Recognition of an MGMT family protein by a helical minibinder

The target is an MGMT family protein, or possibly one domain of it.

Target sequence: MVLAERMLEMVRSVPAGRVVSYGDIAAAAGSPSARLAGTVLSALADDSVPWHRVVKADGRFAAHLADTQTALLRAEGVWVEDGRVVPLTRFRHRFDG

The starting design is a minibinder of 71 residues: SNLTKDEAEDIMYEILLEIIAPMEEELREARENGMSEEELEELSDAYDDYMVSLFNKEMREINAYYAAVNQ

The two are predicted to dock like this:
């Protein structure tokens, strides 16, 4: 499963204390769809995949994940306010091309 | 003639992308028609839930078929 494995590997490469968006994952994996990237993560991510380092384009979290994701990101030193990484630019990771 | 598991998964991804496109169009139209951000988030979450359910169902069927074939 080349596309989904590529998306999961891109997420695994995000270092602690950094975040990316669903759109960043999709682009790096060669997919046009941030929504498909979210679907792959929700369906296939296991404990080895740091899914908590993936956020929406504006730095917000999916509502049902927000409490857990806030705790995990704060433990890595990421600044979180009201379910959003603030400022996103401080913490955004760039995939090497 | 026979699809490999990887080919079946690739076809599934193409189909999922075709389903996503009208969902994104509907969200765009709802925003243009004045749907609130709260209502848009609820609609988007419902689409996400549907996509995960469909992905899981299709993956389970693909996995079961190819496990049986590879006896």
């Amino acid at each position: 499963m080349v596309l989904a494995e590529r998306m999961l590997e891109m997420v695994r490469s995000v270092p602690a204390g950094r975040v990316v968006s669903y759109g960043d994952i999709a682009a790096a994996a060669g997919s046009p769809s941030a929504r498909l990237a979210g679907t792959v993560l929700s369906a296939l991510a296991d404990d080895s995949v740091p899914w908590h380092r993936v956020v929406k384009a504006d730095g917000r979290f999916a509502a049902h994940l927000a409490d857990t994701q806030t705790a995990l990101l704060r433990a890595e030193g990421v600044w979180v306010e009201d379910g959003r990484v603030v400022p996103l630019t401080r913490f955004r990771h760039r995939f090497d091309g | 003639s026979n699809l490999t598991k990887d080919e079946a998964e690739d076809i599934m991804y193409e189909i999922l992308l075709e389903i996503i496109a009208p969902m994104e169009e509907e969200l765009r139209e709802a925003r243009e028609n004045g749907m609130s951000e709260e209502e848009l988030e609820e609609l988007s979450d419902a689409y996400d839930d549907y996509m995960v359910s469909l992905f899981n169902k299709e993956m389970r069927e693909i996995n079961a078929y190819y496990a049986a074939v590879n006896q």

The site takes in the target's N-terminus, a helical stretch bearing Arg35, Leu36, Thr39 and Ala43, and loop residues including Pro32 and Lys56. The binder meets it with its first and second helices. Every structure and binding effect described here is a computational prediction, not a measurement. Mutations are always in the binder, and each trial is made from and compared with the best design so far.

1. Variant p.Tyr13Phe/p.Glu24Ala/p.Glu41Lys has a much lower predicted affinity than the starting design, and no reliable binding pose. Binder Tyr13, which lies against target Met1, Leu3 and Leu36, loses its hydroxyl. Binder Glu24 and Glu41 lose the negative charges that pair with target Arg35 and Lys56. Repulsion from the new lysine is plausible, but the individual effects cannot be separated.

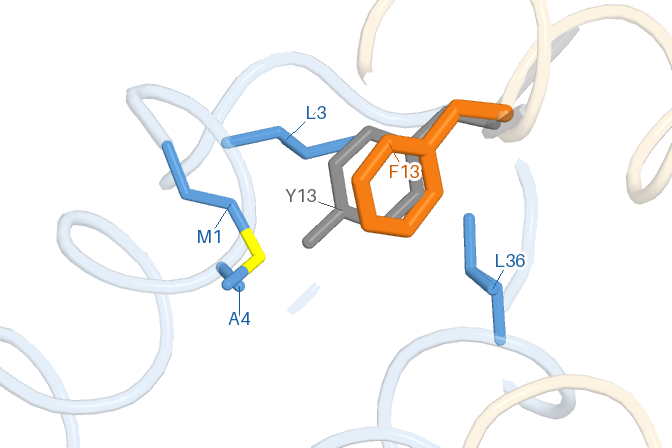
Close-up of p.Tyr13Phe, laid onto the earlier pose, with the old side chain gray, the new one orange and target Met1, Leu3, Ala4 and Leu36 blue. Throughout, dashed lines are the polar contacts of just the one model drawn; only those that persist from model to model count as bonds in the text.

2. The p.Glu9Gln/p.Phe55His/p.Asn56Lys variant is predicted to gain a great deal of affinity. On the second helix, Lys56 settles against target Ala43, which asparagine only grazed, while His55 keeps the phenylalanine's contacts with target Thr39, Ala43 and Leu44 but loses Val40. On the first, Gln9 gives up a hydrogen bond to the backbone of target Met1. Binder Tyr13 and Val52 newly reach target Ala4 and Ser42. No one mutation can be credited, and all three are carried forward.

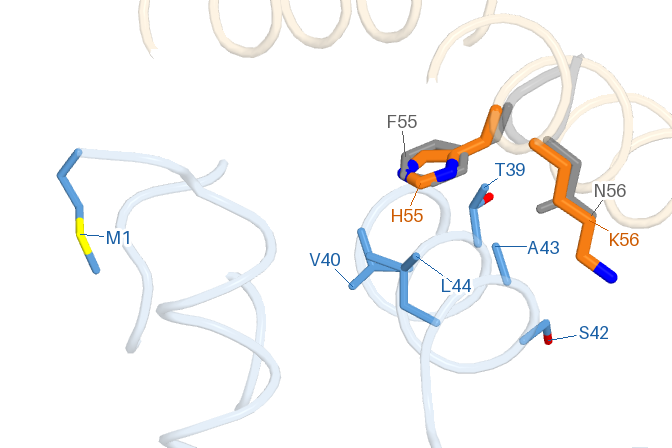
Close-up of p.Phe55His/p.Asn56Lys with target Thr39, Val40, Ala43 and Leu44.

3. For p.Leu17Glu/p.Ile20Ala/p.Glu41Phe, the computed verdict is a large loss. The binder finds no dependable placement. Its Leu17 and Ile20 normally cover target Leu36, reaching Pro32 and Arg35 respectively. A charge and a much shorter side chain probably suit this greasy patch poorly, and Phe41 cannot form the salt bridge to target Lys56.

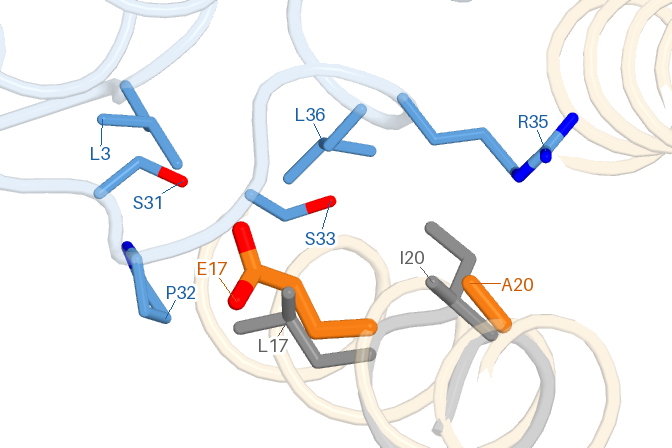
Close-up of p.Leu17Glu/p.Ile20Ala, laid onto the earlier pose, with target Pro32, Arg35 and Leu36.

4. The likely effect of p.Glu24Trp/p.Leu27Tyr/p.Glu41Gly is that binding gets much weaker. The model cannot place this variant with confidence. Large rings replace binder Glu24, which pairs with target Arg35, and Leu27, which only brushes it. Glycine removes the partner of target Lys56 and may also loosen the second helix.

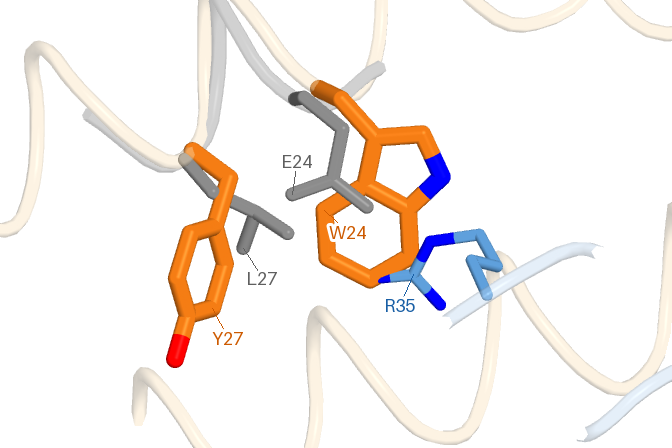
Close-up of p.Glu24Trp/p.Leu27Tyr, laid onto the earlier pose, with target Arg35.

5. For p.His55Phe, the predicted binding outlook is positive. The restored phenylalanine touches the same target residues as histidine, Thr39, Ala43 and Leu44, so the gain probably reflects a nonpolar ring better matching a largely nonpolar surface. It comes even though binder Tyr13 and Val52 lose touch with target Ala4 and Ser42. Phe55 is kept, and the gain in trial 2 now appears to belong to Gln9, Lys56 or both.

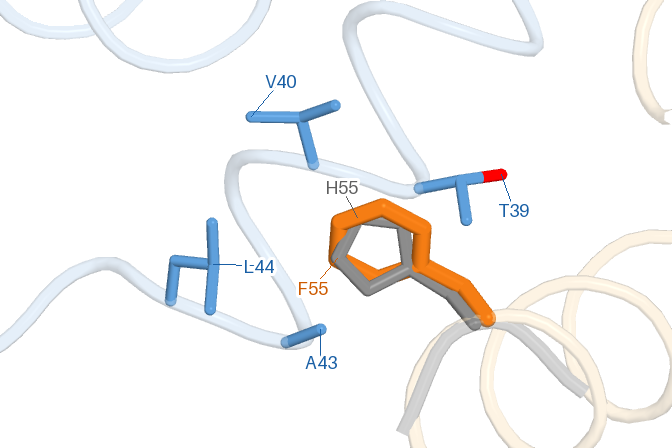
Close-up of p.His55Phe with target Thr39, Val40, Ala43 and Leu44.

6. With p.Leu17Met/p.Asp48Met/p.Met51Trp, the binder's modelled hold on the target is far looser. No trustworthy pose emerges. Replacing binder Asp48 removes a salt bridge to target Arg35. Tryptophan may be too bulky where Met51 rests on target Thr39, and methionine may fit target Pro32 and Leu36 less well than leucine.

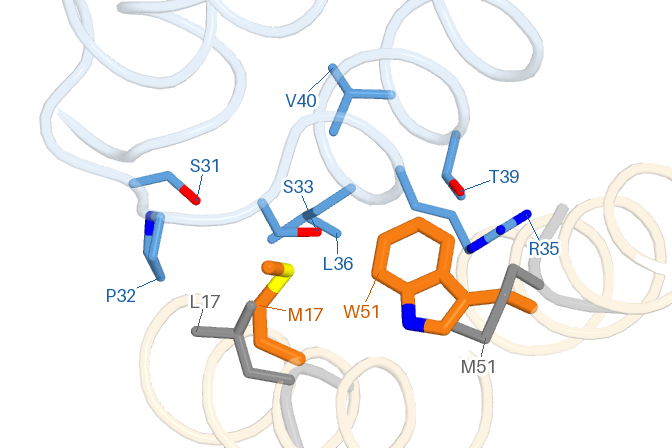
Close-up of p.Leu17Met/p.Met51Trp, laid onto the earlier pose, with target Pro32, Leu36 and Thr39.

7. Variant p.Leu16Met/p.Ile20Phe/p.Glu41Ala has a much lower predicted affinity than the best design so far. Its placement is uncertain. Binder positions 16 and 20, both against target Leu36, stay hydrophobic but change shape. Alanine also removes the salt bridges that Glu41 by now makes with target Lys56 and Arg60, so either fit or charge could be responsible.

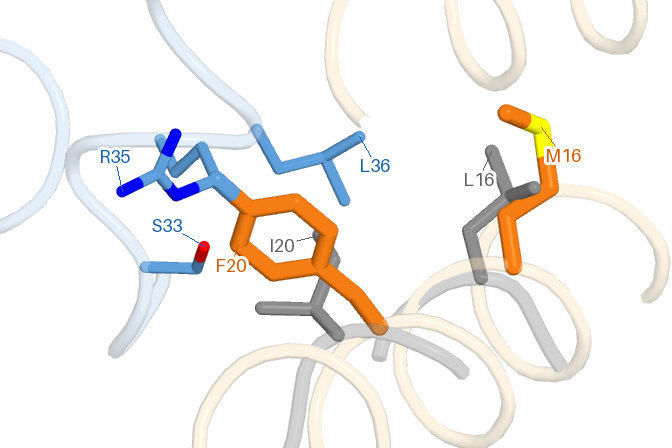
Close-up of p.Ile20Phe/p.Leu16Met with target Ser33, Arg35 and Leu36.

8. The p.Leu27Phe variant is expected to lose much of its affinity. Binder Leu27 lies at the fringe of target Arg35, phenylalanine makes no lasting target contact, and binder Glu41 loses its link to target Arg60. These changes hardly explain so large an effect. Perhaps the ring disturbs the way the binder's helices sit together.

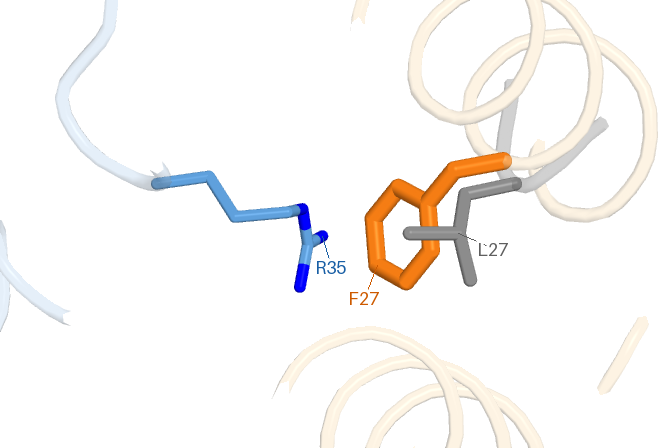
Close-up of p.Leu27Phe with target Arg35.

9. For p.Asp6Arg/p.Ile20Val/p.Val52Phe, the computed verdict is a loss. The shorter Val20 still reaches target Arg35 but no longer Leu36. Phe52 meets target Ser42 and Ala43 instead of Thr39, and Arg6 scarcely reaches target Val2, where aspartate rested. Binder Met51 and Lys56 lose their contacts with target Thr39 and Ala43. Renewed contact with target Met1, through binder Gln9 and Tyr13, apparently does not compensate.

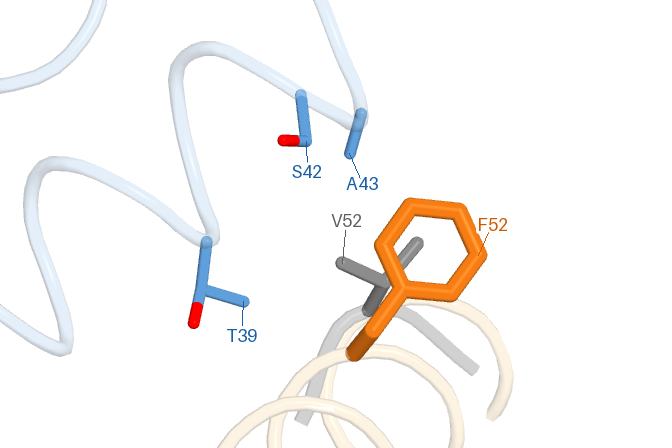
Close-up of p.Val52Phe with target Thr39, Ser42 and Ala43.

10. The likely effect of p.Tyr13Gln/p.Tyr47Asp/p.Phe55Val is that binding gets far weaker. The complex has no well-defined arrangement. The binder loses the rings of Tyr13 against target Leu3 and Leu36, Tyr47 against Arg35, and Phe55 against Thr39, Ala43 and Leu44. Smaller or more polar replacements probably bury too little surface.

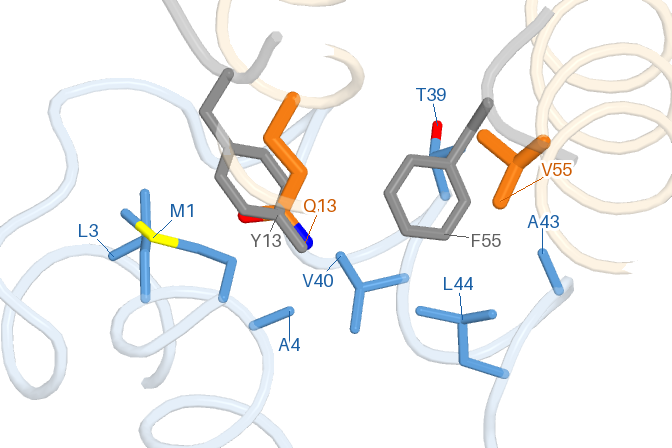
Close-up of p.Phe55Val/p.Tyr13Gln with target Leu3, Thr39, Ala43 and Leu44.

11. For p.Glu24Pro/p.Glu41Asn/p.Ser44Asp, the predicted binding outlook is strongly negative. Binder Asp44 forms salt bridges with target Arg35 and Lys56, replacing serine's hydrogen bonds to Arg35. However, Pro24 and Asn41 lose the glutamates' pairings with target Arg35, Lys56 and Arg60. Proline may also distort the first helix.

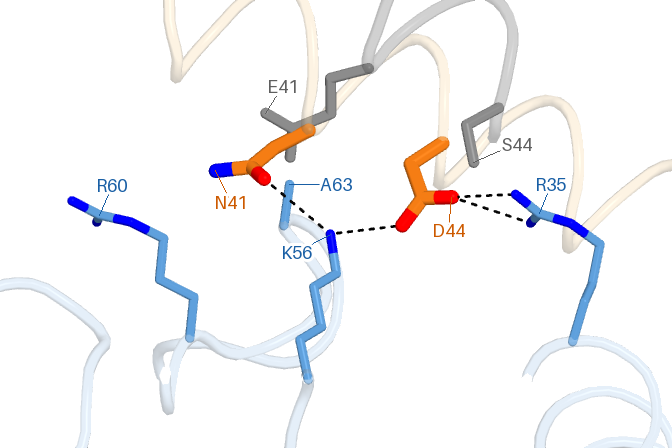
Close-up of p.Ser44Asp/p.Glu41Asn with target Arg35, Lys56 and Arg60.

12. With p.Ile20Met, the modelled hold on the target is much looser. Methionine still lies against target Arg35 and Leu36, but neighboring binder Leu16 loses Leu36, and binder Asp6 and Glu41 lose target Val2 and Arg60. Binder Tyr13 and Val52 pick up target Val2 and Ala43. The shifts suggest that isoleucine's compact, branched shape seats the binder in a way a flexible chain does not.

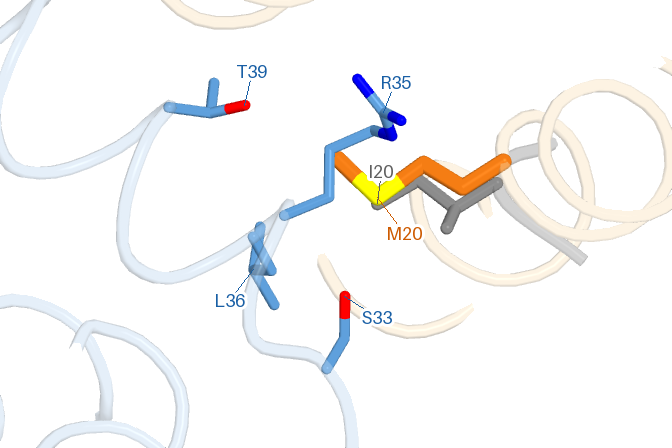
Close-up of p.Ile20Met with target Arg35, Leu36 and Thr39.

13. Variant p.Ile20Tyr/p.Glu41Ala/p.Ser44Ala has a far lower predicted affinity. No convincing pose is found. Tyrosine may crowd target Arg35 and Leu36 where isoleucine fitted. The alanines remove binder Glu41's salt bridges to target Lys56 and Arg60, along with the Ser44 hydroxyl beside target Arg35.

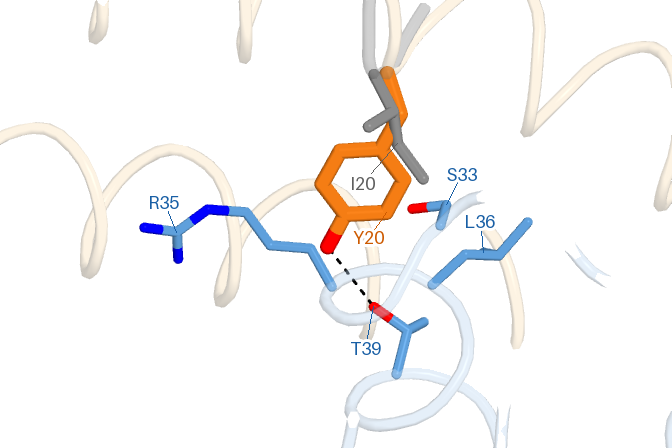
Close-up of p.Ile20Tyr with target Arg35, Leu36 and Thr39.

14. The p.Asp49Ala variant is predicted to keep about the affinity of the best design so far. Neither residue at this second-helix position engages the target steadily, which probably explains the tolerance. Binder Phe55 regains target Val40 without evident benefit, and the mutation is not kept.

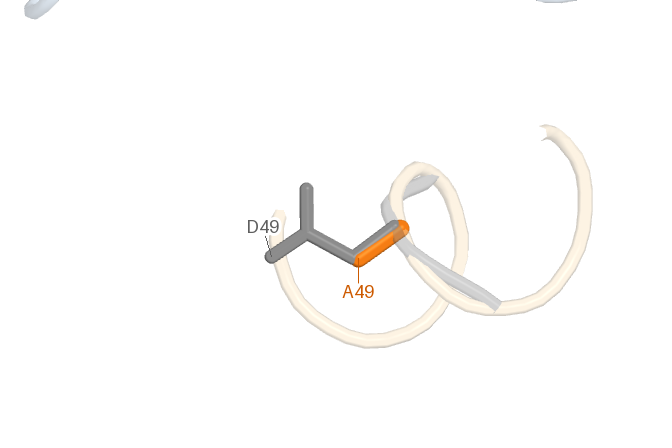
Close-up of p.Asp49Ala, with no target residue near enough to be drawn.

15. For p.Asp6Met/p.Leu27Tyr/p.Ser44Met, the computed verdict is a heavy loss. Met44 leans on target Arg35 without serine's hydrogen bonds, and binder Glu41 parts from target Lys56 and Arg60. Met6 loses aspartate's contact with target Val2. Tyr27 holds no target residue and may share the problem of the ring in trial 8.

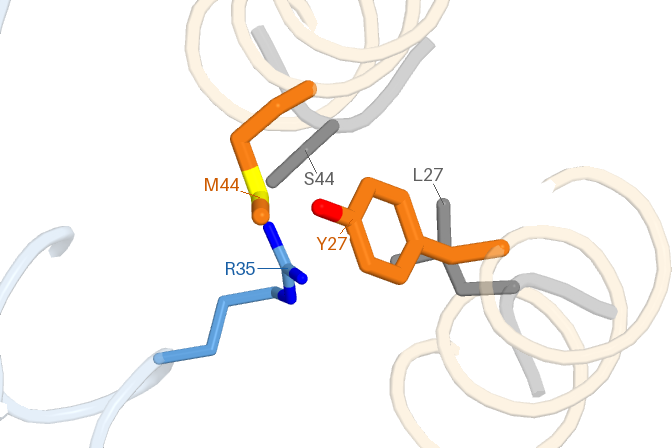
Close-up of p.Ser44Met/p.Leu27Tyr with target Arg35.

16. The likely effect of p.Gln9Glu/p.Asp10Glu/p.Ala46Ser is that binding gets stronger. Binder Asp10 had no stable contact, whereas the longer Glu10 touches target Val2, hydrogen-bonds to the backbone of Leu3 and forms a salt bridge with Arg6. Glu9 rests more fully on target Val2 than glutamine did, Ser46 makes no steady contact, and binder Tyr13 loses target Leu36. The extra reach of Glu10 is the likeliest explanation, though it is not tested alone. All three mutations are carried forward.

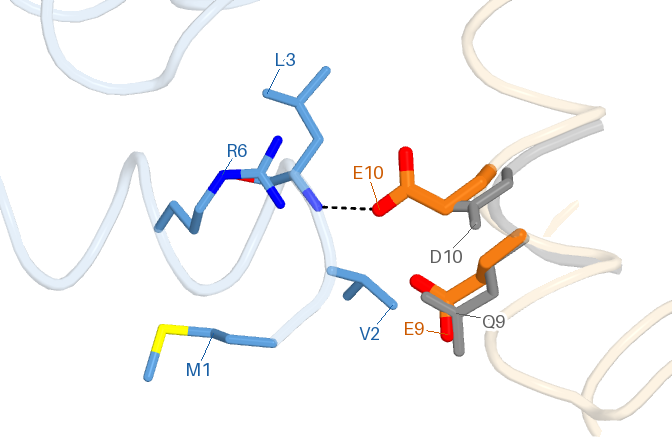
Close-up of p.Asp10Glu/p.Gln9Glu with target Met1, Val2, Leu3 and Arg6.

17. For p.Ser44Asp, the predicted binding outlook is roughly neutral. Aspartate keeps the backbone hydrogen bond to target Arg35 and exchanges serine's other hydrogen bond for a salt bridge, while binder Glu41 loses target Lys56. These changes may cancel, and Ser44 stays. The result suggests that the loss in trial 11 stems from Pro24, Asn41 or both.

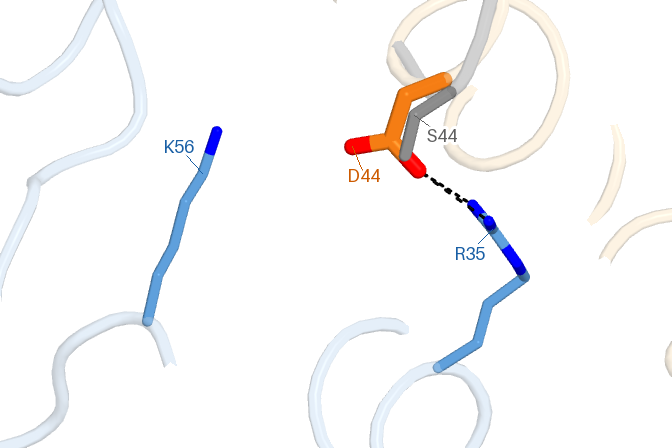
Close-up of p.Ser44Asp with target Arg35 and Lys56.

The best design overall comes from trial 16. It differs from the start by p.Asp10Glu/p.Ala46Ser/p.Asn56Lys, has a confidently modelled interface and is predicted to bind far better.

Final sequence: SNLTKDEAEEIMYEILLEIIAPMEEELREARENGMSEEELEELSDSYDDYMVSLFKKEMREINAYYAAVNQ

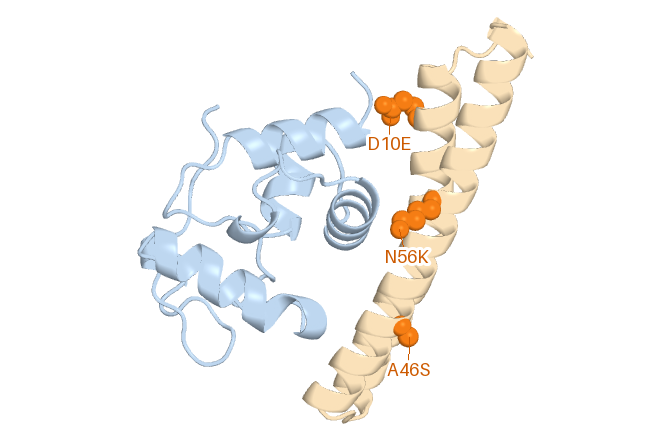
The whole final complex, with the target pale blue, the binder pale orange and the side chains that differ from the start as orange spheres.

The predictions favor a closely fitted hydrophobic center. Binder Leu16, Leu17 and Ile20 cover target Leu36, while Met51, Val52 and Phe55 cover Thr39. Position 55 prefers phenylalanine to histidine, and Lys56 beside it rests on target Ala43. Position 20 appears to need isoleucine's shape, since even methionine fares badly.

Around this center, the predictions favor acidic and hydrogen-bonding partners for the target's basic residues. Binder Glu24, Ser44 and Asp48 engage target Arg35, with Tyr47 alongside and aspartate acceptable at 44. Binder Glu41 faces target Lys56 and Arg60. Near the target's N-terminus, Glu10 reaches Arg6 and the Leu3 backbone, while Tyr13 covers Leu3 and Ala4. Binder position 49 tolerates alanine. The changes to avoid are aromatic rings at 27, replacement of Ile20, and removal of the acids at 24, 41 or 48, although the evidence for those acids comes only from combined mutations.